Interviewer: The target is a bacterial HNH endonuclease, with this sequence: MPIRAENRYFYPIDWPQLSRTIRFKRAKGRCETCGRRHLARVRVLPDGRWIDLAVGDAWRDRRGRHSAWPDIIEVSRGKISVVVLACCHRDRDPVNNHISNLAAWCQWCNLDADRPSQRRRAGMTIKMRRSIGDLFSGPYRRW

The starting minibinder is: MSMMDEDLIWMAYEVIQEVGAEGGDEEVINVAINIAEYALSSSDDEKIREAARKLIEMAEKLKKGTLTKEDFENFDRFLEQ

This is the structural model for those sequences.
Amino acid sequence: MPIRAENRYFYPIDWPQLSRTIRFKRAKGRCETCGRRHLARVRVLPDGRWIDLAVGDAWRDRRGRHSAWPDIIEVSRGKISVVVLACCHRDRDPVNNHISNLAAWCQWCNLDADRPSQRRRAGMTIKMRRSIGDLFSGPYRRW
Amino acid sequence: MSMMDEDLIWMAYEVIQEVGAEGGDEEVINVAINIAEYALSSSDDEKIREAARKLIEMAEKLKKGTLTKEDFENFDRFLEQ
């Protein structure tokens, strides 16, 4: 069910089933932008490079392309987190629930897709940049 | 803007549901908390903020093993209001 009443008409009544279909049947449990596996443990650097700690044999950039290996100082600034997939709207328009507009994205690619362009959202950009590493960092929170 | 906030709430809620049904490590629960906290800190919408607070409370109960089916039903009713 949609969180806000005015968005109720945009989310299909079967959203949980649709979300599972997109994330696990179509996307096969991988982020459709960067390839991170649902529930994998990853180390993520502040610049967005990451490695899958269980199966990864190479560091990758935000888009999942092979990237330069970090030095020991860069690794020390990285944080461990767990990948979670959500079903997201590619054009950020809740009315468009066609499966081509739905994406299985990890938390990093979801937030990157909502990054305001430089032309319109400097304040929100600062909030998002400040929060991304902290929001998805590892198990050391006291919650 | 509000659409991103709802996707974040859904992302956190689905994690809590999946851990509640299938089990999972505390690290996974912490990811849901982090997502809900981001939504709480960044949203101007009071219903989004209240949803985030409720999800954080539910995630903490899940860590303690005290989350109940009634907690999920109460959250679903909250969403429908």

Designer: The structures and binding changes discussed here all come from computation, not from experiment.

Interviewer: Does Met3His disrupt the binder's association with the target?

Designer: No, predicted association is unaffected. Met3, in the binder's opening loop, rests against the target's Arg92. Histidine keeps that contact and adds a hydrogen bond to the Arg92 backbone, but brings no net benefit, so the parent sequence stays.

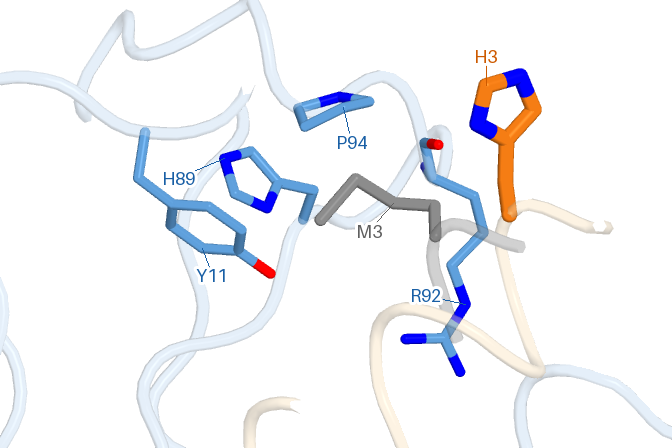
Met3His near the target's Arg92 and Pro94, with the old side chain gray, the new one orange and target residues blue. Throughout, dashed lines are the polar contacts of just the one model drawn; the description keeps to bonds found in a majority of the models.

Interviewer: In which direction does Glu18Lys push binding?

Designer: Steeply downward, in the prediction. Glu18, on the binder's first helix, forms a salt bridge with the target's Arg23. With lysine, no reliable bound structure emerges. Presumably a positive charge facing arginine turns attraction into repulsion.

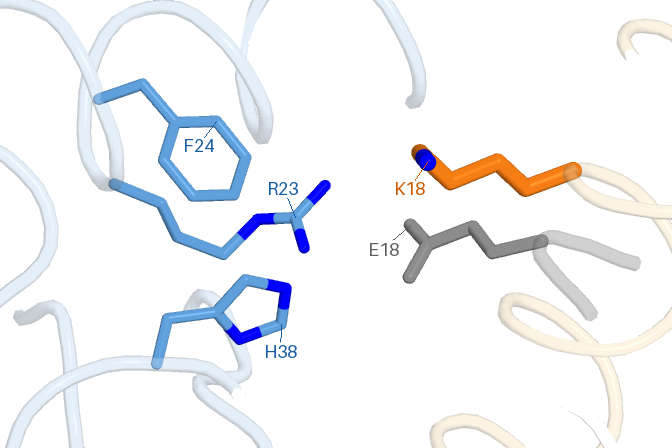
Glu18Lys with the target's Arg23, Phe24 and His38.

Interviewer: Suppose I say Met3Leu would impair recognition of the target. True?

Designer: Not true; modelled recognition stays steady. Leucine extends the contact from the target's Arg92 to Asp93 and Pro94 as the binder shifts. Covering more of this largely polar loop apparently earns little.

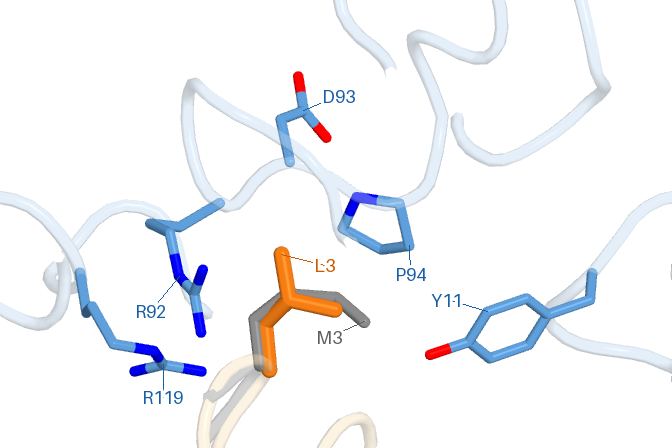
Met3Leu beside the target's Arg92, Asp93 and Pro94.

Interviewer: Does Met4Phe disrupt association?

Designer: No, computed association is about the same. Met4 begins the binder's first helix and leans on the target's Asp114. The aromatic ring also reaches the target's Leu111, a suitably hydrophobic partner, but that is not enough to replace the parent sequence.

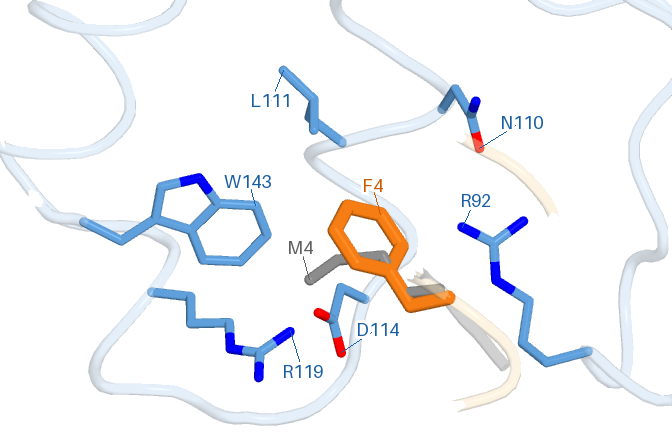
Met4Phe with the target's Leu111 and Asp114.

Interviewer: Which way does Glu27Asp push binding?

Designer: Nowhere; predicted binding stays put. Glu27, on the binder's second helix, pairs with the target's Arg41 and touches Val82. The shorter aspartate keeps the salt bridge and gives up the valine contact, which seems dispensable.

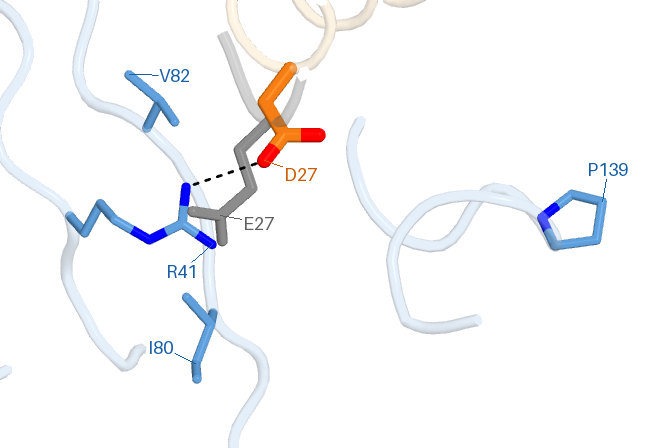
Glu27Asp near the target's Arg41 and Val82.

Interviewer: Met11Trp would impair recognition. True?

Designer: Not true; recognition is expected to hold steady. Met11, on the binder's first helix, sits against the target's Ala86 and Gln107. Tryptophan keeps both and reaches Asn110. The binder moves, gaining a hydrogen bond from its Glu14 to the target's Trp15 but losing other contacts, including the salt bridge from its Asp7 to the target's Arg92. Gains and losses may cancel.

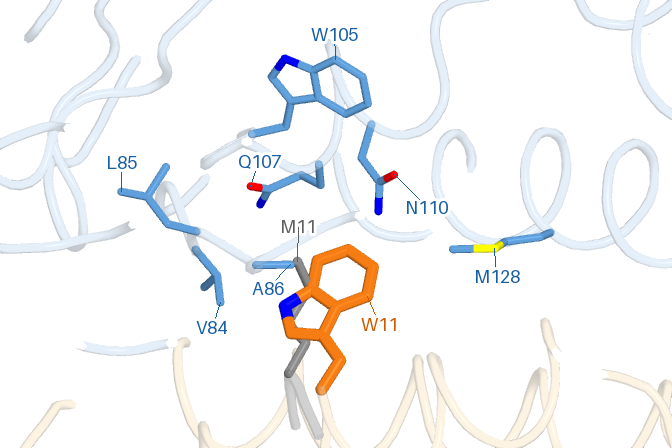
Met11Trp among the target's Ala86, Gln107 and Asn110.

Interviewer: Does Glu6His disrupt association?

Designer: No, predicted association is promoted. Glu6, early in the binder's first helix, touches the target's Ile3 and Arg4 and hydrogen-bonds to the Arg4 backbone. Histidine lies instead against the target's Tyr9 and Pro94, both good partners for a flat ring. As the binder resettles, its Asp7 gains contact with the target's Cys88 and hydrogen bonds to both the backbone and side chain of His89. That better seating may explain the gain. Glu6His joins the parent sequence.

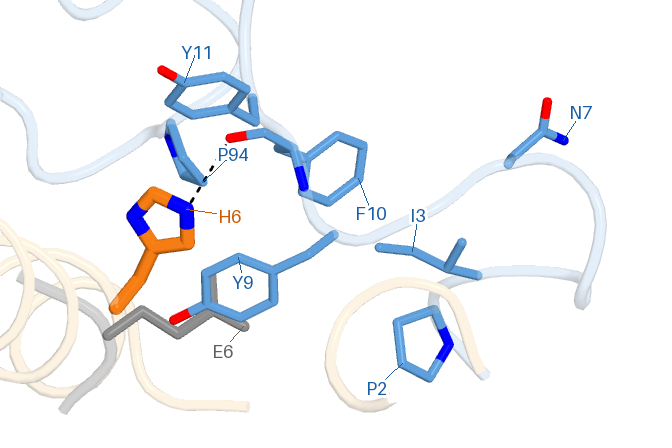
Glu6His with the target's Ile3, Tyr9 and Pro94.

Interviewer: With His6 in place, where does Met3His push binding?

Designer: Nowhere, according to the prediction. The binder's Met3 now touches the target's Arg92 and Pro94. Histidine keeps both and again adds a hydrogen bond to the Arg92 backbone. Perhaps that bond merely replaces one with water. Methionine stays.

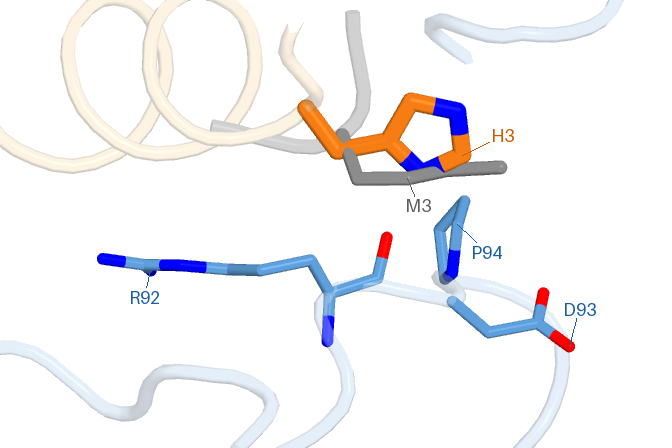
Met3His beside the target's Arg92, Asp93 and Pro94.

Interviewer: Val15Ala would impair recognition. True?

Designer: Not true; predicted recognition improves greatly. Val15, on the binder's first helix, presses against the target's Val84, whereas alanine only grazes it. The binder shifts and its Glu18 gains a hydrogen bond to the target's His38. Meanwhile its Leu8 leaves the target's Leu111, and its Glu27 loses the salt bridge to the target's Arg41. The contacts alone don't explain so large a gain, though the branched valine may keep the helix from settling comfortably. Val15Ala is carried forward alongside Glu6His.

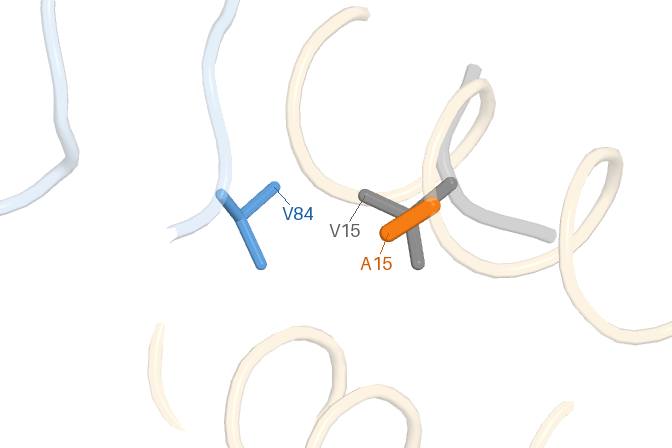
Val15Ala opposite the target's Val84.

Interviewer: Does Met11Arg disrupt association?

Designer: Yes, computed association is severely disrupted. In this parent sequence, Met11 nestles against the target's Ala86, Gln107 and Asn110. The arginine variant gives no dependable bound structure. The likely difficulty is burying a charge among neutral residues that cannot balance it.

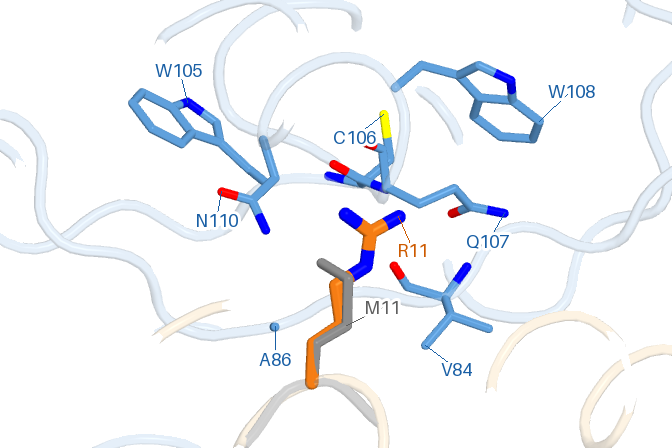
Met11Arg, laid onto the parent's pose, with the target's Ala86, Gln107 and Asn110.

Interviewer: In which direction does Ser2His push binding?

Designer: Neither way, in the model. Ser2, in the binder's opening loop, hydrogen-bonds to the target's Asp114. Histidine drops that bond and just brushes the target's Ser117, so the bond appears to contribute little.

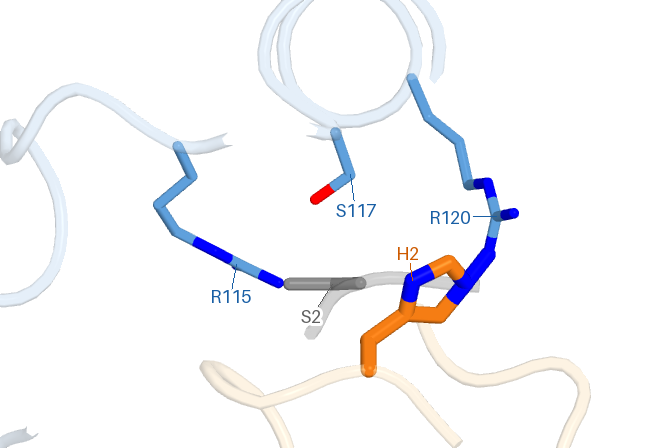
Ser2His near the target's Arg115, Ser117 and Arg120.

Interviewer: Met11Leu would impair recognition. True?

Designer: True, predicted recognition is badly impaired. Leucine keeps the target's Ala86 and Gln107 and picks up Val84, but loses Asn110. New contacts elsewhere, such as the binder's Leu8 on the target's Leu111, don't rescue it. Being hydrophobic seems insufficient here. Reach may matter, since the tolerated tryptophan does get to Asn110, albeit in an earlier parent sequence.

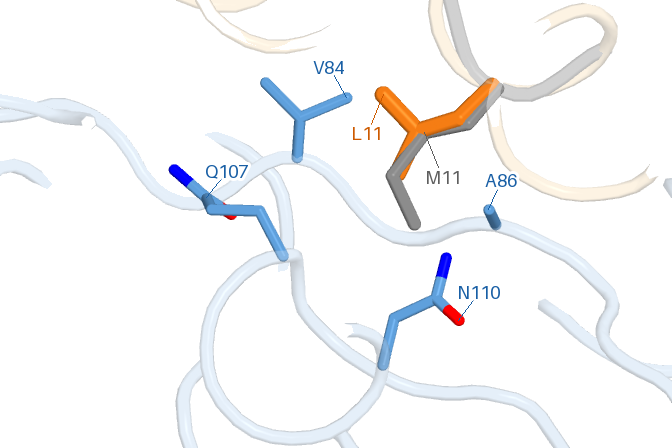
Met11Leu with the target's Val84, Ala86, Gln107 and Asn110.

Interviewer: Does Met4Ile disrupt association?

Designer: No, modelled association is unaffected. The binder's Met4 now lies on the target's Leu111 and Asp114, and isoleucine adds Arg92 and Asn110. As with phenylalanine, wider contact brings no advantage, and the mutation is left behind.

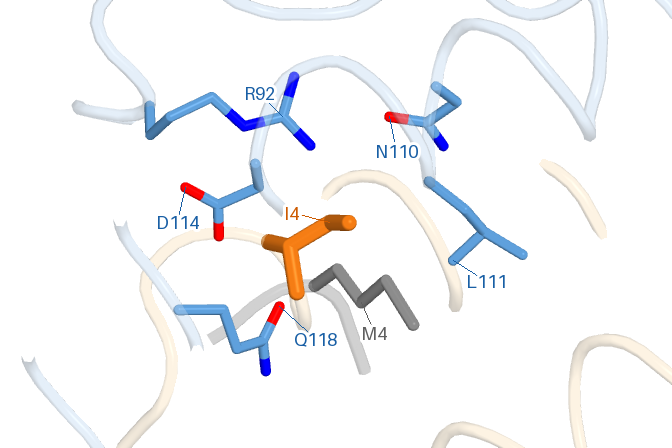
Met4Ile among the target's Arg92, Asn110, Leu111 and Asp114.

Interviewer: And which way does Met4Ser push binding?

Designer: Predicted binding stays put. Serine trades methionine's packing against the target's Leu111 and Asp114 for a hydrogen bond to Asp114. With aromatic, branched and small polar side chains all faring alike, this position looks permissive.

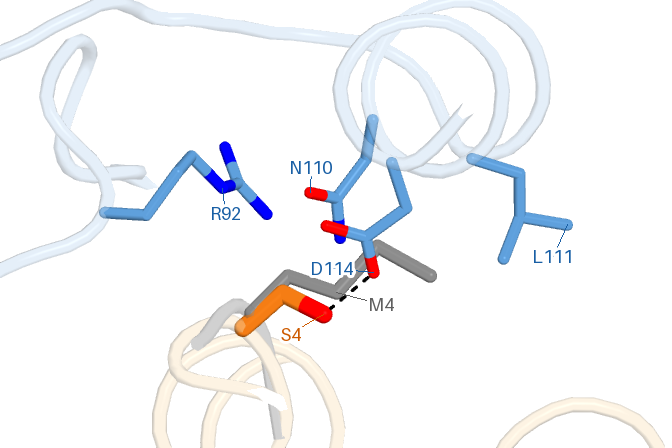
Met4Ser near the target's Leu111 and Asp114.

Interviewer: Asp7Lys would impair recognition. True?

Designer: True, and the computed loss is large. Asp7, on the binder's first helix, touches the target's Cys88, hydrogen-bonds to the backbone and side chain of His89, and pairs with Arg92. Lysine retains only the backbone bond and reaches toward the target's Asp114. The binder shifts, and its Glu18 loses the bond to the target's His38. A long, positive side chain probably fits poorly so near the target's Arg92.

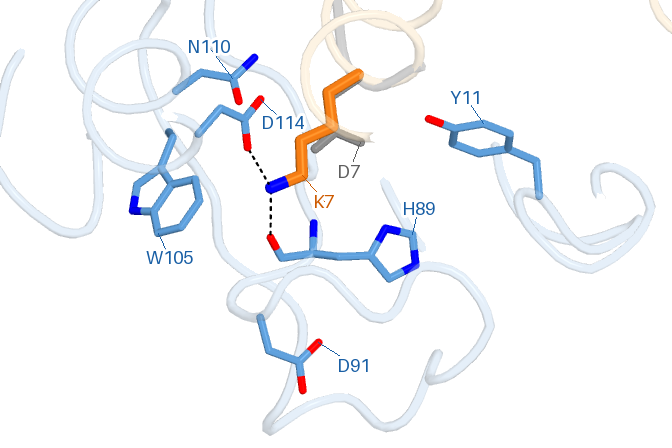
Asp7Lys with the target's His89, Asn110 and Asp114.

Interviewer: Does Met11Val disrupt association?

Designer: Yes, predicted association is heavily disrupted. Valine touches only the target's Ala86, giving up Gln107 and Asn110. The binder's Glu18 also lets go of the target's His38, and its Val28 of the target's Val82. Together with leucine, this suggests that shorter, branched side chains cannot fill methionine's place.

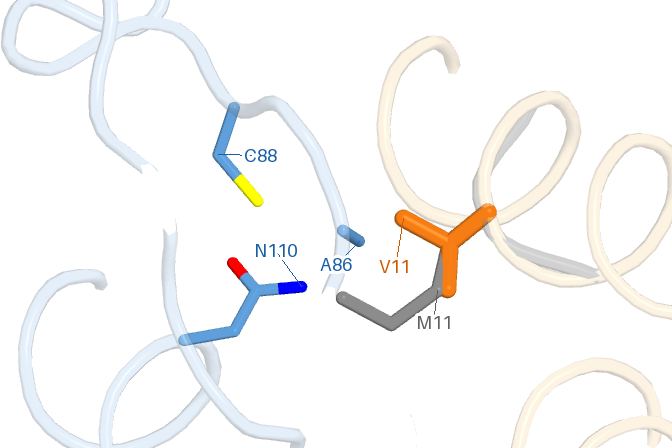
Met11Val with the target's Ala86, Cys88 and Asn110.

Interviewer: In which direction does Asp7Asn push binding?

Designer: Nowhere; it is expected to stay level. Asparagine keeps the contact with the target's Cys88 and the bond to the His89 backbone, but loses the His89 side-chain bond and the Arg92 salt bridge. The binder's His6 gains a hydrogen bond to the target's His89, which may compensate. Negative charge therefore seems optional if the side chain remains short and polar. The parent sequence keeps aspartate.

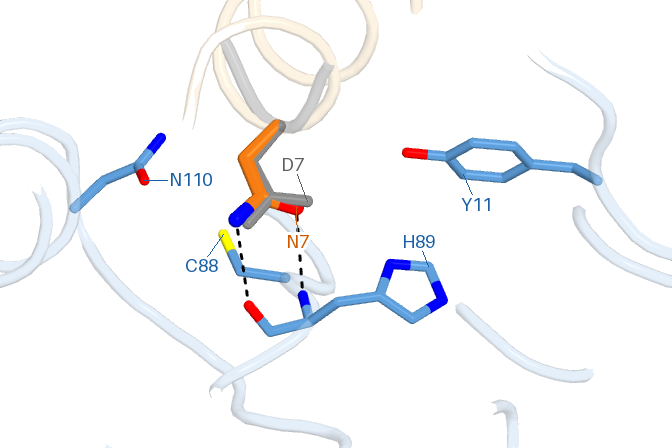
Asp7Asn beside the target's Cys88 and His89.

Interviewer: Ser2Lys would impair recognition. True?

Designer: Not true; predicted recognition stays steady. Serine's hydrogen bond to the target's Asp114 disappears, and lysine finds no lasting partner despite that nearby negative charge. As with histidine, this end of the binder seems to matter little, and serine stays.

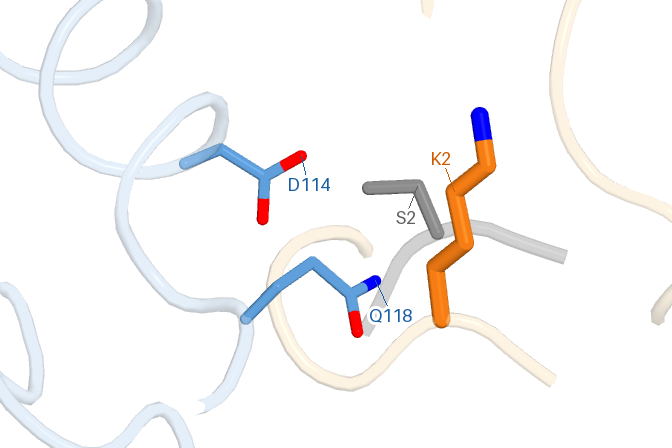
Ser2Lys near the target's Asp114 and Gln118.

Interviewer: Which design comes out best overall?

Designer: The one carrying Glu6His and Val15Ala, which is predicted to bind far better than the start and has a confidently modelled interface. Its sequence is: MSMMDHDLIWMAYEAIQEVGAEGGDEEVINVAINIAEYALSSSDDEKIREAARKLIEMAEKLKKGTLTKEDFENFDRFLEQ

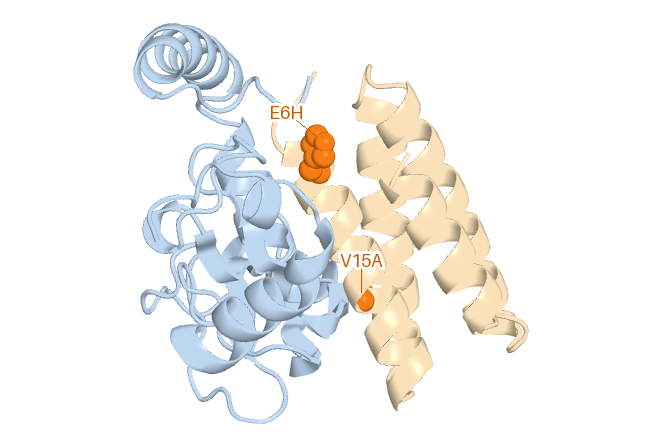
The final complex, with the target pale blue, the binder pale orange and the side chains that differ from the start as orange spheres.

Interviewer: What does this target want from a binder?

Designer: The predictions favor an interface carried by the binder's first helix. They prefer histidine to glutamate at position 6, against the target's Pro94, and a short polar residue, aspartate or asparagine, at 7, beside the target's Cys88 and His89. Position 11 suits a long, uncharged side chain such as methionine, spanning the target's Ala86, Gln107 and Asn110. Position 15 does best small, with alanine opposite the target's Val84, and 18 favors glutamate over lysine near the target's Arg23 and His38.

The binder's Trp10 on the target's Trp15, and its Glu14 with the target's Ser19 and Arg23, complete that face, though neither is varied here. Its second helix adds packing on the target's Val82, Val84 and Leu111. Binder positions 2 to 4 tolerate every change tried. The choices to avoid, on these predictions, are positive charge at 7, 11 or 18, leucine or valine at 11, and valine's extra bulk at 15.